The target is a bacterial glutaredoxin.

Target sequence: MKVNVIGSHLCTDTLYALVKLKDKKIEVEFEDISSSFPSLKAFLKARENNPIYNNVKKNGGIGIPFFTLEDGTRTFELDEVLKKIMED

Starting nanobody, numbered sequentially along the chain: QVQLVESGGGVVQAGGSLRLSCAASGSTSGIVIMAWYRQAPGNVRRLVAAIRVSRGRTNYEDSVRGRFTISRDNAENTVSLQMNSLKPEDTAIYYCNVEQLSPSGTEVDNSWGQGTQVTVSS

Every structure and outcome here is a model's prediction of the interface, and none is a laboratory measurement.

Candidate 1 makes the edits R52N and E107M, and predicted binding is much weaker than for the starting baseline. Binder R52 in CDR2 only grazes target D13, and binder E107 in CDR3 only grazes target V19. The edited nanobody has no reliable pose, a loss these light contacts do not explain.

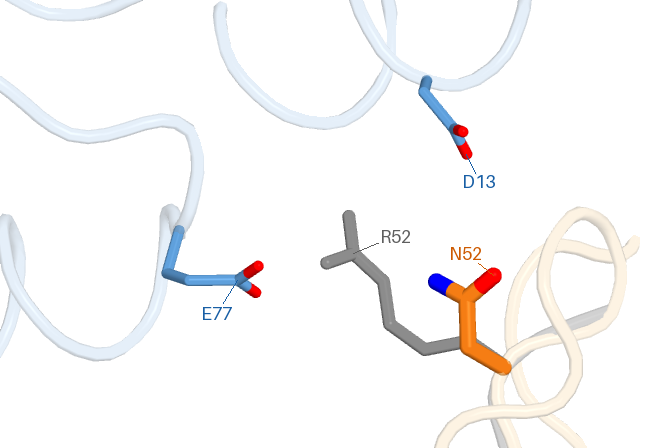
R52N near target D13 and E77, overlaid on the earlier pose, with the old side chain gray, the new one orange and target residues blue. Each close-up shows one of several predicted models, with close polar atoms joined by dashes; the text counts only contacts that most of the models share.

Candidate 2, with V32A and R52S, is predicted to be damaging. Binder V32 in CDR1 rests against target Y16, and alanine offers that ring less nonpolar surface. Serine also removes arginine's charge near target D13. Either could matter, but the model cannot place the binder with confidence.

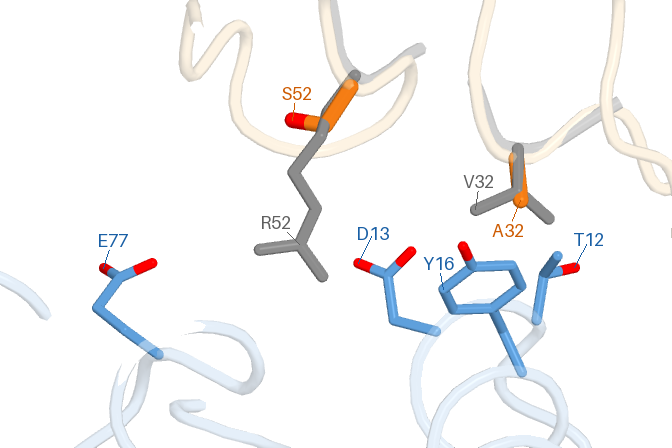
V32A and R52S with target T12, D13, Y16 and E77.

Candidate 3 combines I33R and R52Y, and predicted binding is stronger. In CDR1, R33 meets target Y16 more lightly than isoleucine did. At binder position 52, a faint touch on target D13 gives way to packing against target Y16 and D79, with a hydrogen bond to D79. Tyrosine's ring and hydroxyl plausibly suit this partly aromatic, partly acidic patch. Both edits enter the baseline.

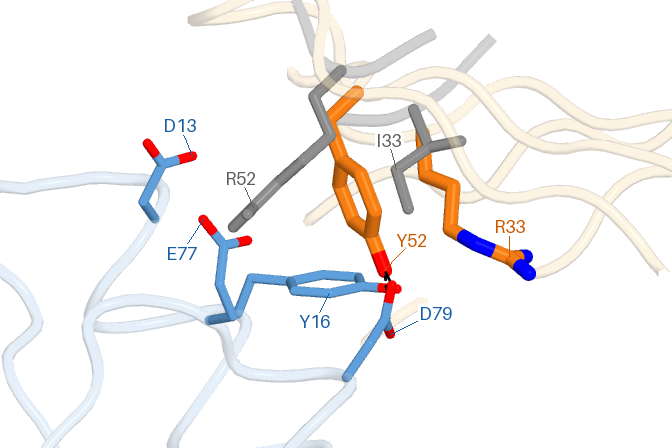
R52Y and I33R with target D13, Y16, E77 and D79.

Candidate 4 carries E99I and V108L in CDR3 and is predicted to be severely damaging. Binder E99 packs against and hydrogen-bonds to target Y16 and forms a salt bridge with target K20, while binder V108 lies against target Y16 and V19. Isoleucine can make neither polar interaction, which may be why no dependable pose emerges.

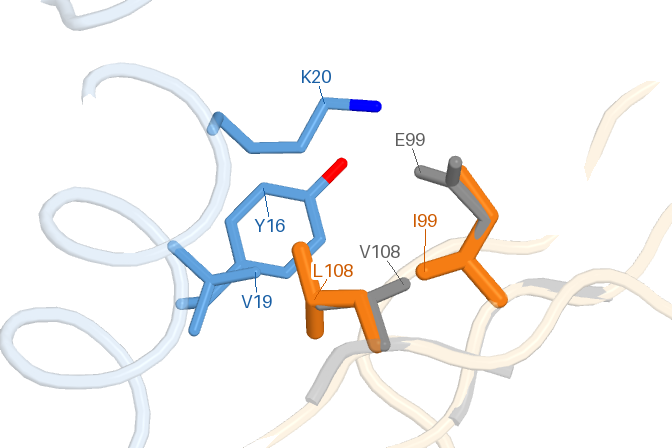
V108L and E99I overlaid on the earlier pose, with target Y16, V19 and K20.

In candidate 5, Y52T and R57D weaken predicted binding. Threonine loses the tyrosine's hold on target Y16 and D79. Binder R57 in CDR2 forms a salt bridge with target E77, whereas aspartate makes no lasting contact and may be repelled by that acid. The baseline stays.

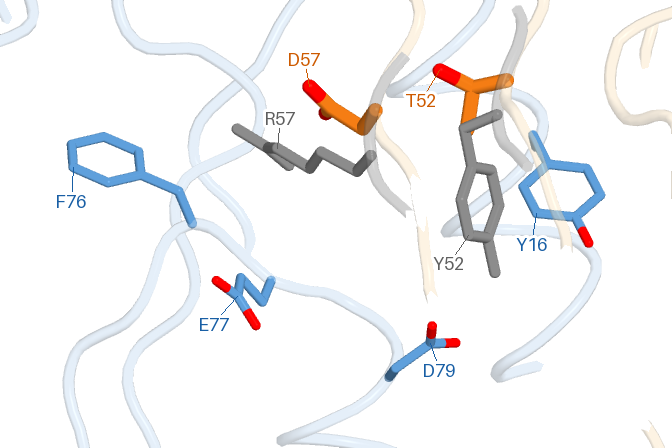
Y52T and R57D with target Y16, F76, E77 and D79.

Candidate 6 pairs R33S with G105R, and predicted binding is far weaker. Binder R33 brushes target Y16, and binder G105 in CDR3 brushes target L15 and V19. Arginine may fit poorly beside those nonpolar residues, but with no trustworthy pose the cause remains open.

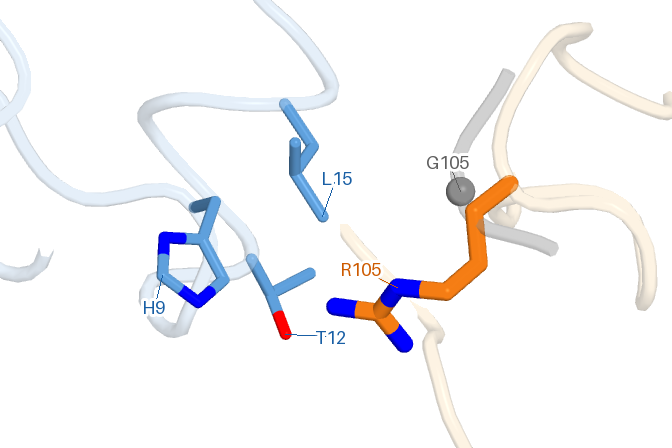
G105R with target H9, T12 and L15.

For candidate 7, Y52R and V108L are predicted to be damaging. Binder R52 packs on target Y16 and forms a salt bridge with D13 but gives up D79. Binder L108 retains valine's contacts with target Y16 and V19 and adds K20. Elsewhere, binder R55 pairs with target D13, and binder T106 makes a backbone hydrogen bond with target K22. These gains may not make up for losing target D79, though the leucine could also carry a cost.

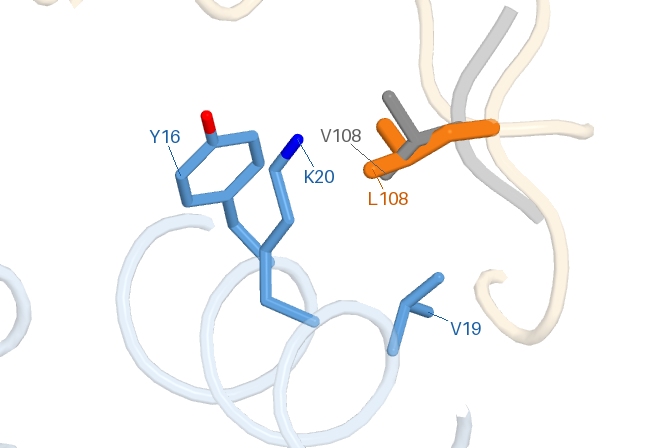
V108L with target Y16, V19 and K20.

Candidate 8 brings R55S and N59H to CDR2 and is predicted to be advantageous. Binder R55 has no stable contact in the baseline, and serine just reaches target D13. Histidine packs against target D79, which asparagine only skims, probably helped by its broader ring. Binder R33 now packs on target Y16 and forms a salt bridge with D79, binder R57 lies on target F76, and binder D62 pairs with target K83. Binder S54 loses its hydrogen bond to target D13. Both edits are carried forward.

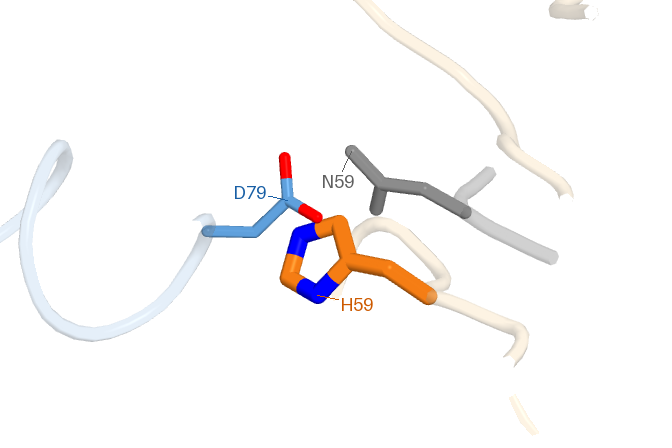
N59H with target D79.

With V53T and G105F, candidate 9 shows weaker predicted binding. Binder position 53 in CDR2 makes no consistent target contact with either side chain. Binder F105 packs on target L15, but binder L101 loses its packing on target T12. The new ring may gain its contact at the expense of the loop's fit.

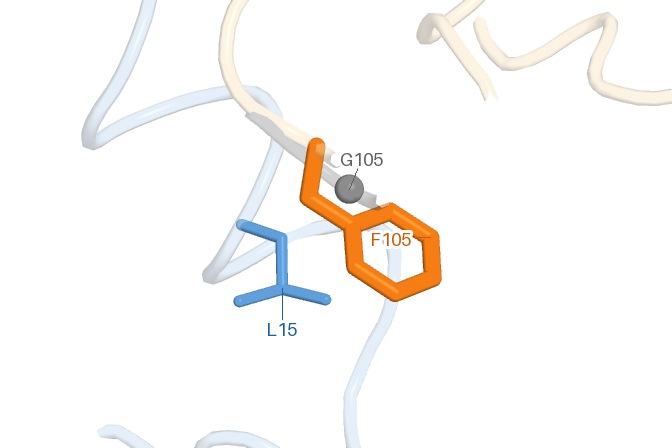
G105F with target L15.

Candidate 10 introduces G105S and V108F, which together are predicted to be highly damaging. No confident placement is found. Phenylalanine may be too bulky where valine meets target Y16 and V19, or the loop may need glycine's backbone freedom near target L15.

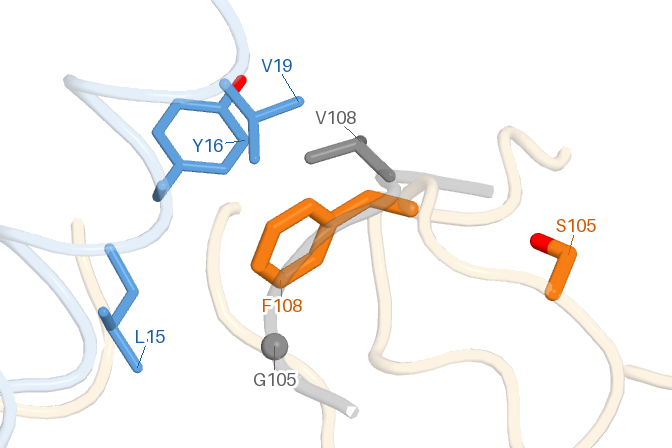
V108F and G105S with target L15, Y16 and V19.

Candidate 11 has R33M and S55H, and predicted binding becomes much weaker. Methionine only grazes target Y16 and, being uncharged, cannot keep arginine's salt bridge to target D79. Histidine touches target D13 as lightly as serine does. Binder S54 regains its hydrogen bond to target D13, while binder R57 leaves target F76. The missing charge at binder position 33 is a likely contributor.

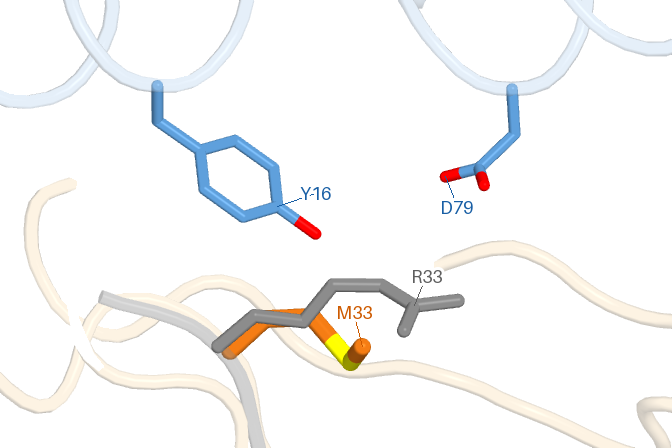
R33M with target Y16 and D79.

The edits in candidate 12, Y52H and R57W, are predicted to be very damaging. Histidine keeps the hydrogen bond to target D79 but loses tyrosine's packing on Y16 and D79. Tryptophan trades arginine's contact with target F76 for packing and a hydrogen bond at target E77. Hydrogen bonds alone seem unable to replace the lost contact with the target's aromatic rings.

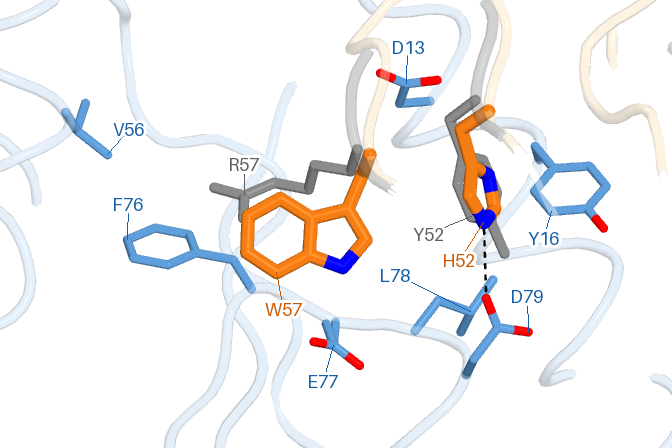
Y52H and R57W with target D13, Y16, F76, E77 and D79.

Candidate 13 tries R33Y and T58K, and predicted binding is again far weaker. Tyrosine still packs on target Y16, but the salt bridge to target D79 is gone. Neither threonine nor lysine at binder position 58 in CDR2 engages the target steadily, so suspicion falls mainly on the lost arginine.

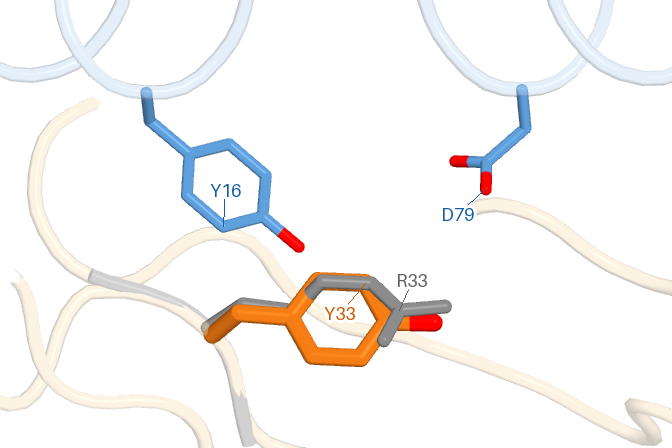
R33Y with target Y16 and D79.

In candidate 14, V32I and N110S give stronger predicted binding. Isoleucine preserves valine's packing on target Y16 and also reaches target T12, plausibly through its extra carbon. Binder position 110 in CDR3 has no steady contact before or after. Binder L47, in the framework, now packs on target D79, and binder H59 gains a hydrogen bond to target E77. This becomes the baseline.

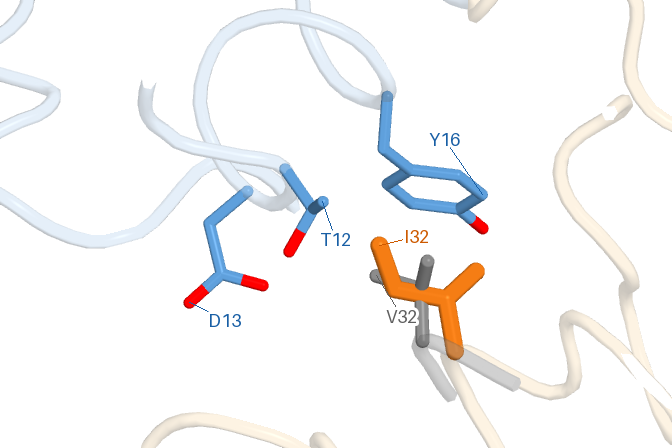
V32I with target T12, D13 and Y16.

Candidate 15 restores starting residues with I32V and Y52R and is predicted to be damaging. Valine keeps target Y16 but loses T12. Arginine merely brushes target D13, giving up tyrosine's packing on Y16 and hydrogen bond to D79. Both losses may contribute.

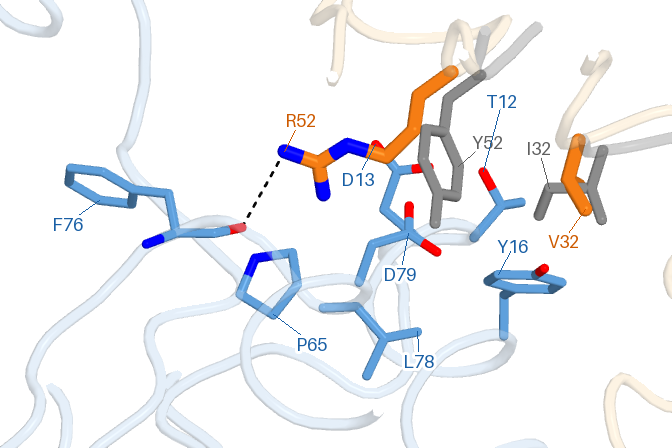
Y52R and I32V with target T12, D13, Y16, F76 and D79.

Candidate 16 combines R33V and H59N, leaving predicted binding much weaker. Valine packs on target Y16 but cannot form the salt bridge to D79. Asparagine packs against and hydrogen-bonds to target D79, yet loses histidine's hydrogen bond to E77 and packing on E80. Binder R57 regains a salt bridge with target E77, while binder L47 loses target D79. The weakened hold on this acidic stretch probably explains the decline.

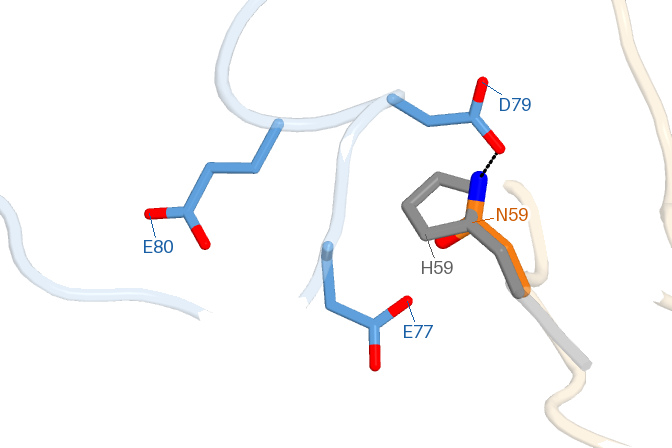
H59N with target E77, D79 and E80.

The best design overall is candidate 14, which carries V32I, I33R, R52Y, R55S, N59H and N110S. Its modelled interface is confident, and its predicted binding is far stronger than that of the starting nanobody.

Final sequence: QVQLVESGGGVVQAGGSLRLSCAASGSTSGIIRMAWYRQAPGNVRRLVAAIYVSSGRTHYEDSVRGRFTISRDNAENTVSLQMNSLKPEDTAIYYCNVEQLSPSGTEVDSSWGQGTQVTVSS

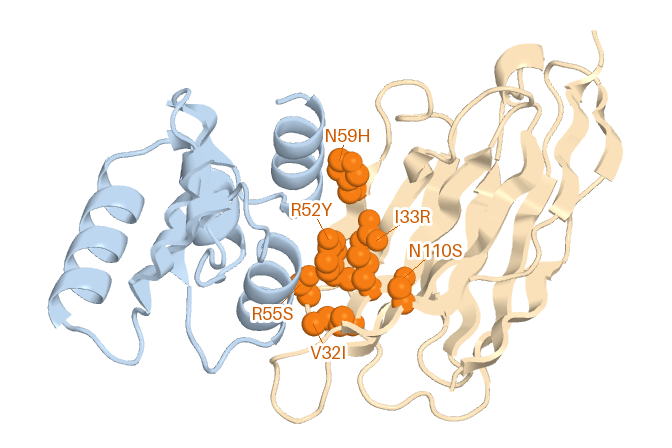
The whole final complex, with the target pale blue, the binder pale orange and side chains that differ from the start as orange spheres.

The predictions favor a binder that surrounds target Y16 while gripping the acidic stretch at target E77, D79 and E80. Binder R33 and Y52 link the two, each packing on Y16, with arginine's charge and tyrosine's hydroxyl engaging D79. Binder H59 adds a polar ring against the acids, L47 packs on D79, and R57 lies on target F76.

Along the target helix from T12 to K20, the preference is for medium-sized aliphatic side chains: binder I32 against T12 and Y16, L101 against T12 and L15, and V108 against Y16 and V19. Binder S54 hydrogen-bonds to target T12, and the acidic binder E99 holds target Y16 and K20.

The predictions argue against removing the charge from binder R33 or E99, replacing Y52 or G105, enlarging V108, or putting an acid or tryptophan at position 57. Because every edit came with a partner, these preferences are inferred from combinations and none is established for a single residue.